The target is the molybdopterin synthase sulfur carrier subunit from a Planctomycetaceae bacterium, or possibly one domain of it.

Target sequence: MTVKVCFEAQLRVAAGVEFVEVPLTDGDSVADVLRAASVAVPASVSDRLFAEDGSVRTSLLIFWNEIPVSARQCSTEGARTGDTIVVCPPIAGG

Starting minibinder: SEARFRQALSIMERRAARKGLSESRRARREAKGAAGALDAINYEDEAELERLVRLAREYVERRLPPELREEARRSIDEVRERRLRELQ

Computed backbone of the complex, before any changes:
């Protein structure tokens, strides 16, 4: 049971890999999966994914199975086996 | 927030193109993506939400074949209703 977390743009550079596969535990939210993925890559990635309070940064663009979702949804939505989560950093200048 | 909305849709579209998805598969993603992108925004007030809802509806009318428009409209309406409640 795994979930694929893909890093795009500057996050891919920081991560050093295109993606990681994260073991899924029943009840894991998308945010739980993102946190597990951050452990498998350099710590600088974690700083770009999570705010100081541990929440997923609202500035990220996140795609759950290719559909845009909010950082808030990531904390409430349960991940499923075979899901793909893509994280992109925000584009400067809005 | 308009730029973020457009950026989310642009990335979704580019990823579908890179995968070589057919027009039919792209349209189905676009039908879900409009509501998804709308839901991905942090709204300060009702006026901002309504502006973005209009953009999402325009996207649906411009890009989707007729058979997918009603589903997409319902999804946008559901997001709008939920986000209005959150702003209260």
């Amino acid at each position: 049971m795994t979930v694929k977390v893909c890093f795009e743009a500057q996050l891919r550079v920081a991560a050093g890999v295109e993606f990681v596969e994260v073991p899924l535990t029943d009840g894991d939210s998308v945010a739980d999966v993102l946190r597990a993925a951050s452990v498998a890559v350099p710590a600088s990635v974690s700083d770009r994914l999570f705010a100081e309070d541990g929440s997923v940064r609202t500035s990220l663009l996140i795609f759950w199975n290719e559909i845009p979702v909010s950082a808030r949804q990531c904390s409430t939505e349960g991940a499923r086996t075979g899901d793909t989560i893509v994280v992109c950093p925000p584009i400067a200048g809005g | 927030s308009e730029a973020r909305f457009r950026q989310a849709l642009s990335i979704m579209e580019r990823r579908a193109a890179r995968k070589g998805l057919s027009e039919s598969r792209r349209a189905r993603r676009e039908a879900k993506g409009a509501a998804g992108a709308l839901d991905a925004i942090n709204y300060e007030d009702e006026a901002e939400l309504e502006r973005l809802v209009r953009l999402a509806r325009e996207y649906v009318e411009r890009r989707l074949p007729p058979e997918l428009r009603e589903e997409a409209r319902r999804s946008i309406d559901e997001v709008r209703e939920r986000r209005l409640r959150e702003l209260q």

All structures here are computed, and each change in binding reflects a model's prediction for that variant's interface, not a measurement.

## Positions 4 and 11

In the binder's first helix, R to M at position 4 and I to V at position 11 are together expected to help. M4 gives up the arginine's hydrogen bonds to the backbone of target T58, S59 and L60, and packs against S59 and L61. V11 keeps target F63 but loses C88. Meanwhile, binder Q7 gains hydrogen bonds to the backbone of target P89 and I91, and binder A8 meets F63. The helix may be settling more snugly, though neither mutation can be credited alone. Both are carried forward.

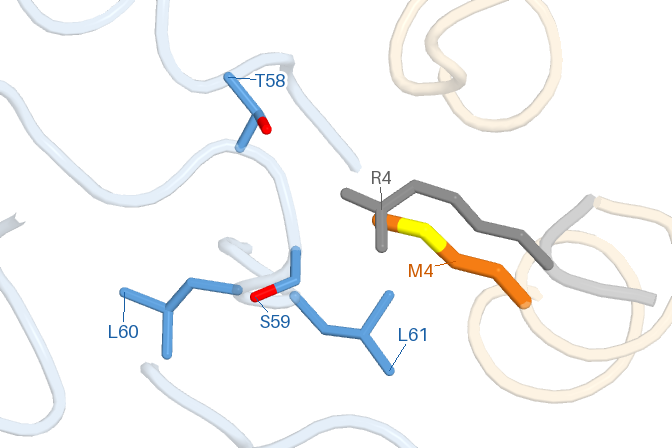
R to M at position 4 beside target T58, S59, L60 and L61, with the old side chain gray, the new one orange and the target's residues blue. Dashes in these pictures mark polar contacts in a single prediction; a bond that most other predictions lack is treated as absent in the text.

## Positions 15 and 83

R to A at position 15, with R to F at position 83 in the fourth helix, is expected to hurt severely. The model cannot place the binder with confidence. Binder R15 forms salt bridges with target E8 and E66, which alanine cannot supply. Removing the positive charge of binder R83 from near target R72 evidently does not compensate.

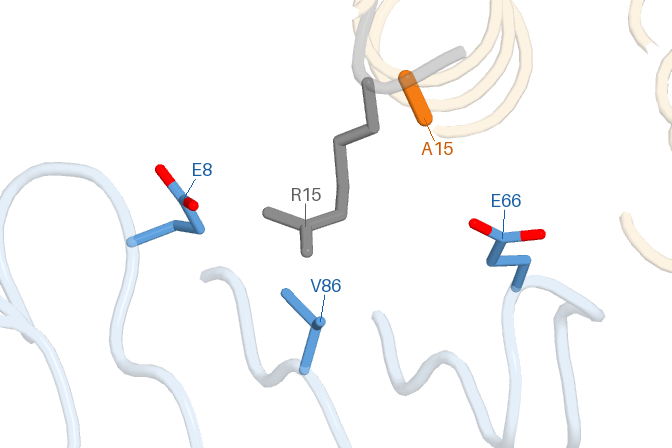
R to A at position 15, with target E8, E66 and V86.

## Position 7

Q to Y at position 7 is expected to hurt badly, leaving no reliable pose. Binder Q7 rests against target L61, P90 and I91 while hydrogen bonding to the backbone of P89 and I91. A bulky ring probably cannot reproduce the amide's fit.

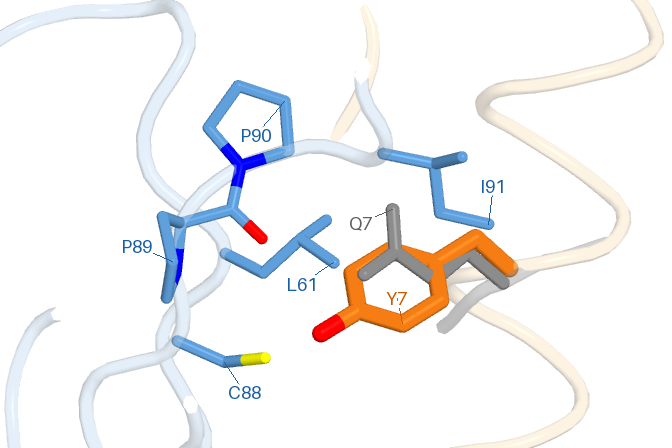
Q to Y at position 7, laid onto the earlier design's pose, with target L61, P89, P90 and I91.

## Position 53

V to A at position 53, in the third helix, is expected to help and joins the best design so far. Neither side chain touches the target consistently, so contacts do not explain the gain.

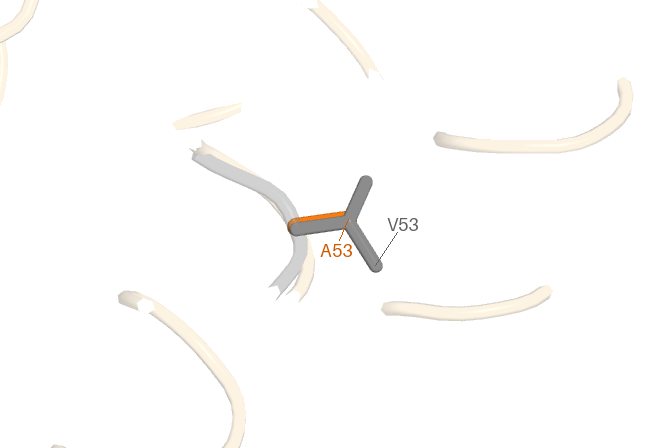
V to A at position 53, with no target residue close enough to draw.

## Positions 11 and 15

Pairing V to L at position 11 with R to D at position 15 is expected to hurt greatly, and the binder's placement becomes uncertain. Aspartate brings a negative charge where arginine paired with target E8 and E66, so repulsion is a likely cause. Leucine may also fit poorly against target F63, but its effect cannot be separated.

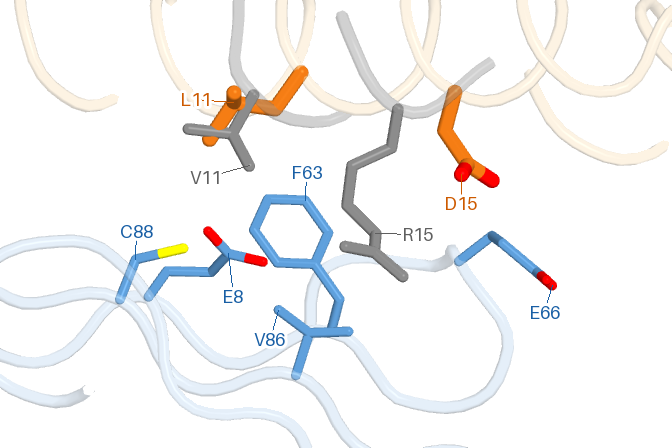
V to L at position 11 and R to D at position 15, with target E8, F63 and E66.

## Positions 7 and 33

Q to A at position 7 comes with G to V at position 33, and the pair is expected to hurt sharply. No dependable complex emerges. Alanine lacks the amide that bonds to the target backbone, while valine adds bulk where the binder's second helix skims target I67 and P68. Either could be responsible.

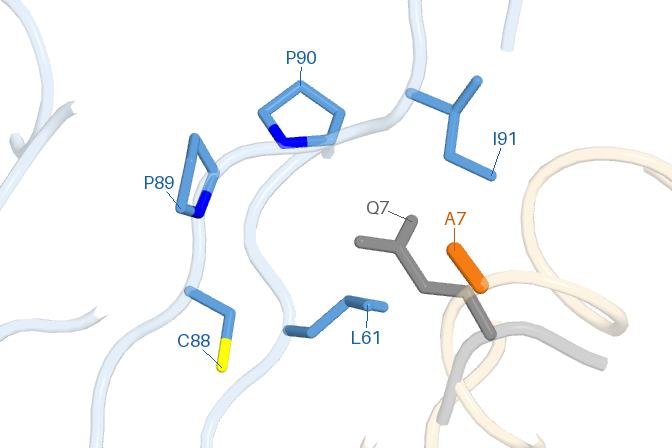
Q to A at position 7, with target L61, P89, P90 and I91.

## Positions 12 and 32

Together, M to L at position 12 and K to E at position 32 are expected to hurt considerably, with no trustworthy pose remaining. Binder M12 only grazes target F63, E66 and P68, and binder K32 lies against I67. Branching at 12 might disturb the fit, or a new acid might be unwelcome near target E66.

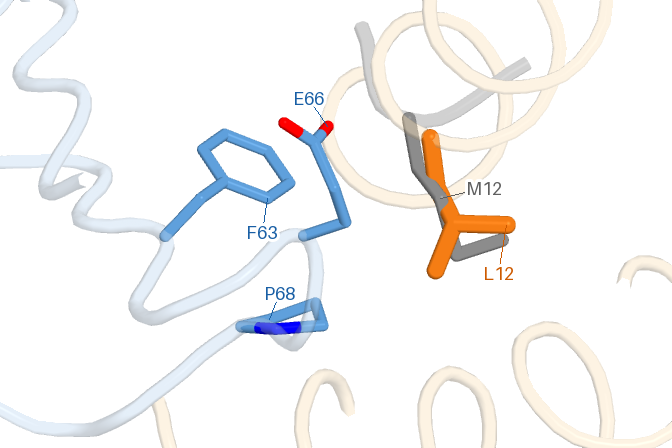
M to L at position 12, with target F63, E66 and P68.

## Positions 11 and 18

V to I at position 11, combined with R to E at position 18, is expected to hurt. Isoleucine regains target C88, but the salt bridge from binder R18 to target E8 disappears, and binder Q7 loses touch with P90. The charge reversal plausibly outweighs the added packing, although the mutations are not tested apart.

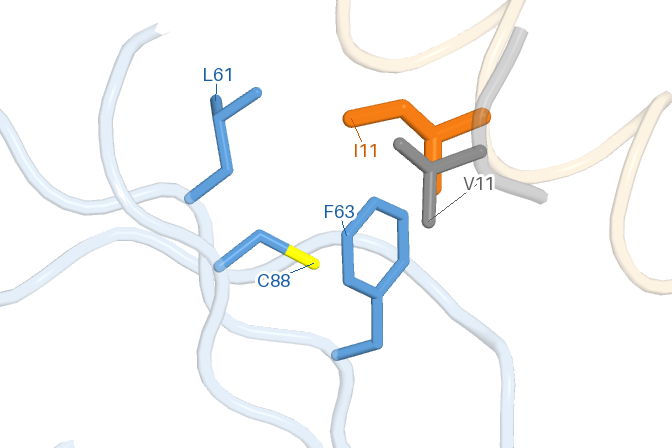
V to I at position 11, with target L61, F63 and C88.

## Positions 15 and 37

With R to Y at position 15 and A to D at position 37, the change is expected to hurt heavily. The model finds no convincing arrangement. Tyrosine cannot replace the salt bridges to target E8 and E66, and aspartate puts a charge where binder A37 sits against the nonpolar ring of target P68. Both may contribute.

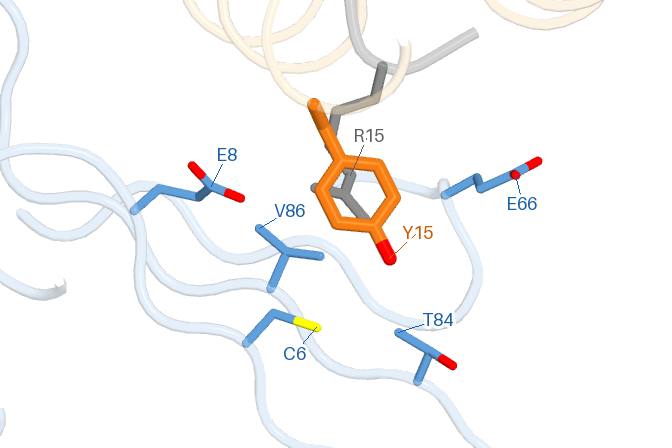
R to Y at position 15, with target E8, E66, T84 and V86.

## Positions 30 and 66

E to R at position 30 and P to E at position 66, in the binder's second and fourth helices, are expected to help. Neither position has a lasting target contact before or after, so the interface offers no direct explanation. The best design so far takes on both.

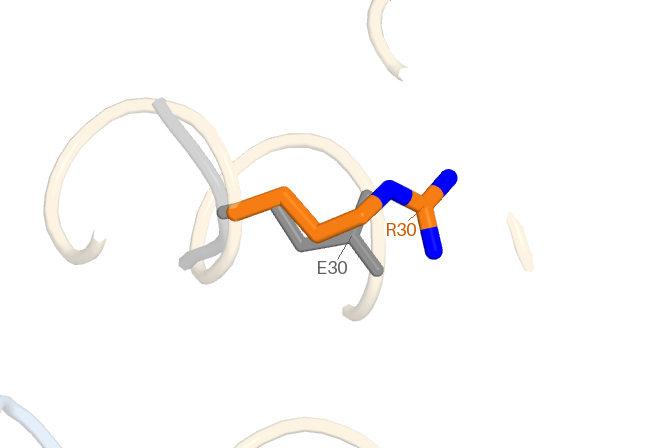
E to R at position 30, with no target residue near enough to show.

## Positions 15 and 83 revisited

The combination of R to F at position 15 and R to D at position 83 is expected to hurt. Binder F15 packs against target T84 and V86, but both salt bridges are gone. D83 forms no steady contact, even with target R72. Binder M12 and K19 gain packing while Q7 loses P90, suggesting that extra nonpolar contact does not repay the lost charge pairs.

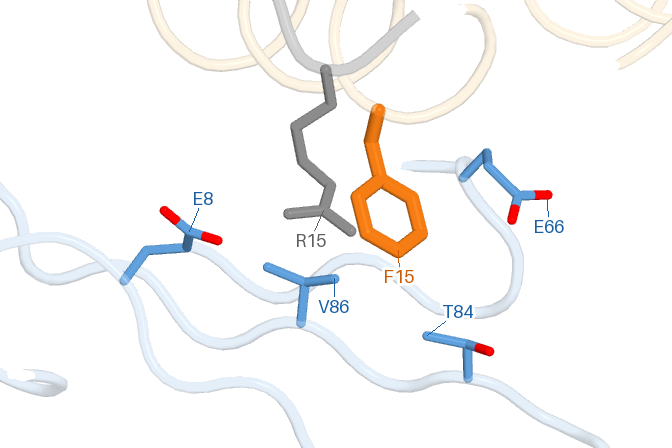
R to F at position 15, with target E8, E66, T84 and V86.

## Position 12

M to F at position 12 is expected to hurt a great deal, and confidence in the pose is lost. Binder M12's light touch on target F63, E66 and P68 need not mean there is room to spare. A rigid ring may crowd a space that flexible methionine can accommodate.

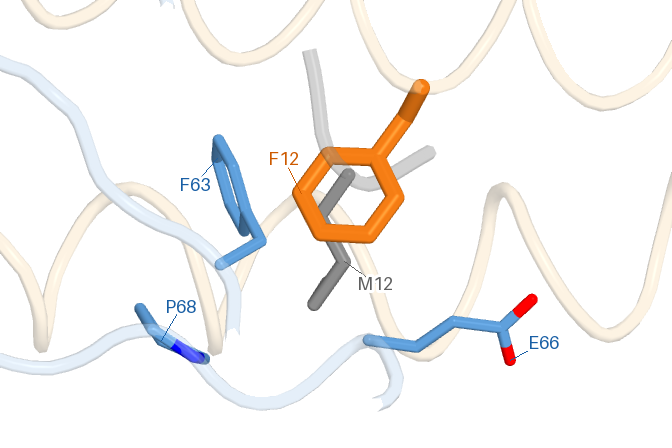
M to F at position 12, with target F63, E66 and P68.

## Position 15

On its own, R to A at position 15 is expected to hurt. Alanine touches target E66 but loses both salt bridges and the contact with V86, and packing shifts elsewhere, with binder A40 leaving target V69. This isolates the arginine's value. The setback is smaller than when F83 accompanied A15, hinting that F83 added harm, though the rest of the binder has also changed since.

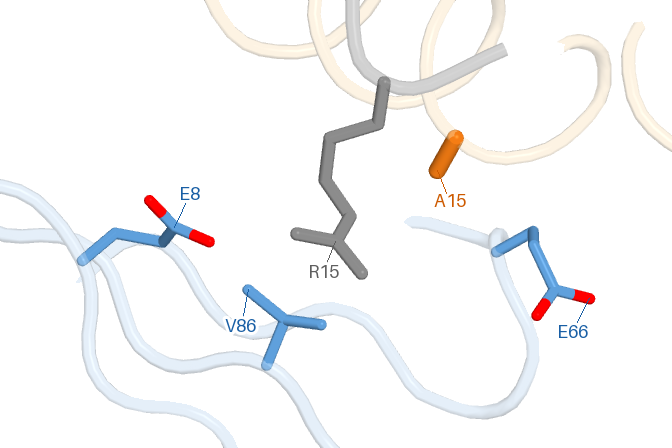
R to A at position 15, with target E8, E66 and V86.

## Positions 19 and 63

K to Q at position 19, alongside R to K at position 63, is expected to help, and both enter the best design so far. Binder Q19 replaces a salt bridge to target E66 with a hydrogen bond, while position 63, in the third helix, has no steady target contact either way. A neutral partner may suffice because binder R15 and R29 already pair with E66, but the gain cannot be assigned to one mutation.

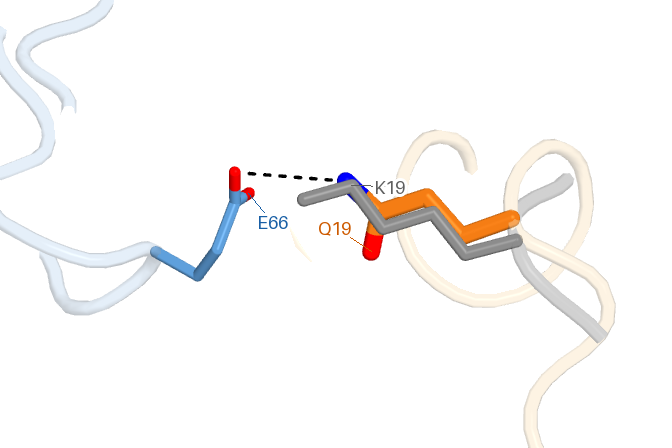
K to Q at position 19, with target E66.

## Position 45

D to I at position 45, in a binder loop, is expected to hurt substantially, leaving the binding mode unresolved. D45 has no consistent target contact, so no lost interaction accounts for this. The loop's own shape may depend on the aspartate.

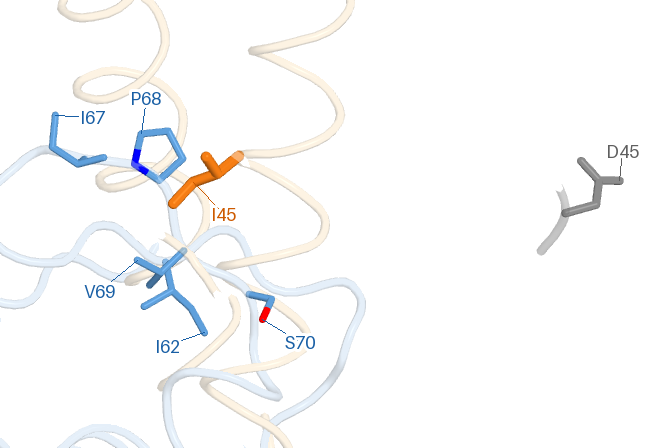
D to I at position 45, laid onto the earlier design's pose, with target I67, P68, V69 and S70.

## Positions 36 and 40

G to M at position 36, plus A to K at position 40, is expected to hurt markedly. The binder no longer docks with any certainty. Its G36 brushes target I67 and P68, and its A40 packs against P68 and V69. Long side chains here probably hold the second helix away from that loop, though either mutation might be enough.

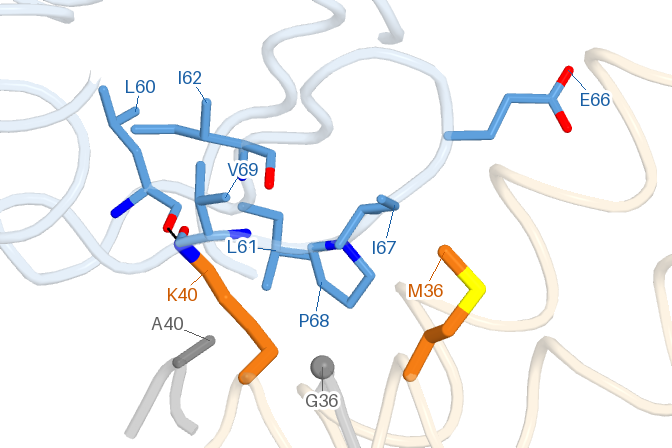
G to M at position 36 and A to K at position 40, with target I67, P68 and V69.

## Position 29

R to H at position 29, in the second helix, is expected to hurt. Histidine still touches target E66 but makes no salt bridge, and binder A40 loses target P68. Being shorter and mostly neutral, histidine is probably a poorer partner for the acid.

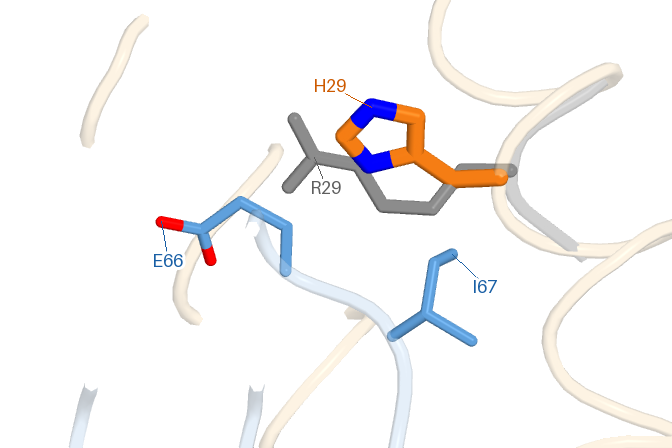
R to H at position 29, with target E66 and I67.

## What this target wants

The best design overall is the variant that introduces Q19 and K63, and it also carries M4, V11, R30, A53 and E66. It is predicted to bind far better than the start, with a confidently modelled interface.

Final minibinder: SEAMFRQALSVMERRAARQGLSESRRARRRAKGAAGALDAINYEDEAELERLARLAREYVERKLPEELREEARRSIDEVRERRLRELQ

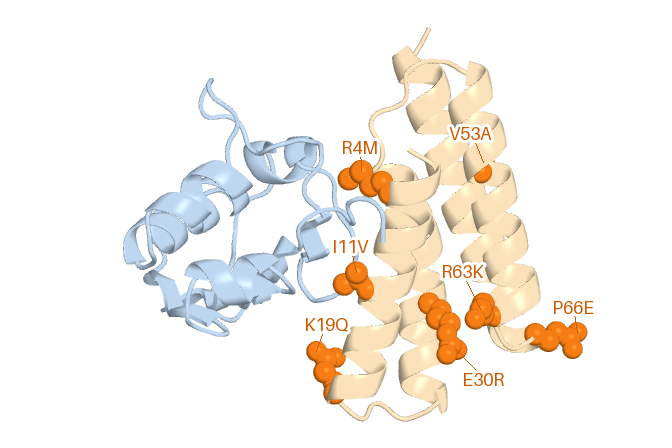
The whole final complex, with the target pale blue, the binder pale orange and side chains that differ from the start as orange spheres.

The predictions favor a binder whose first two helices carry the interface. Target E8 and E66 call for arginine at binder positions 15 and 29, and probably 18, while neutral glutamine serves at 19. Glutamine at 7 suits the backbone of target P89 and I91. M4 and V11, favored as a pair, cover target L61 and F63. Along target I67 to V69, small residues appear preferable at binder positions 33, 36, 37 and 40, although those were only changed alongside other mutations.

The predictions argue against aromatic rings at 7 and 12, acids facing the target's glutamates, bulk or charge against target P68, and isoleucine in place of binder D45. They also favor keeping the accepted mutations outside the interface, whose benefit the contacts leave unexplained.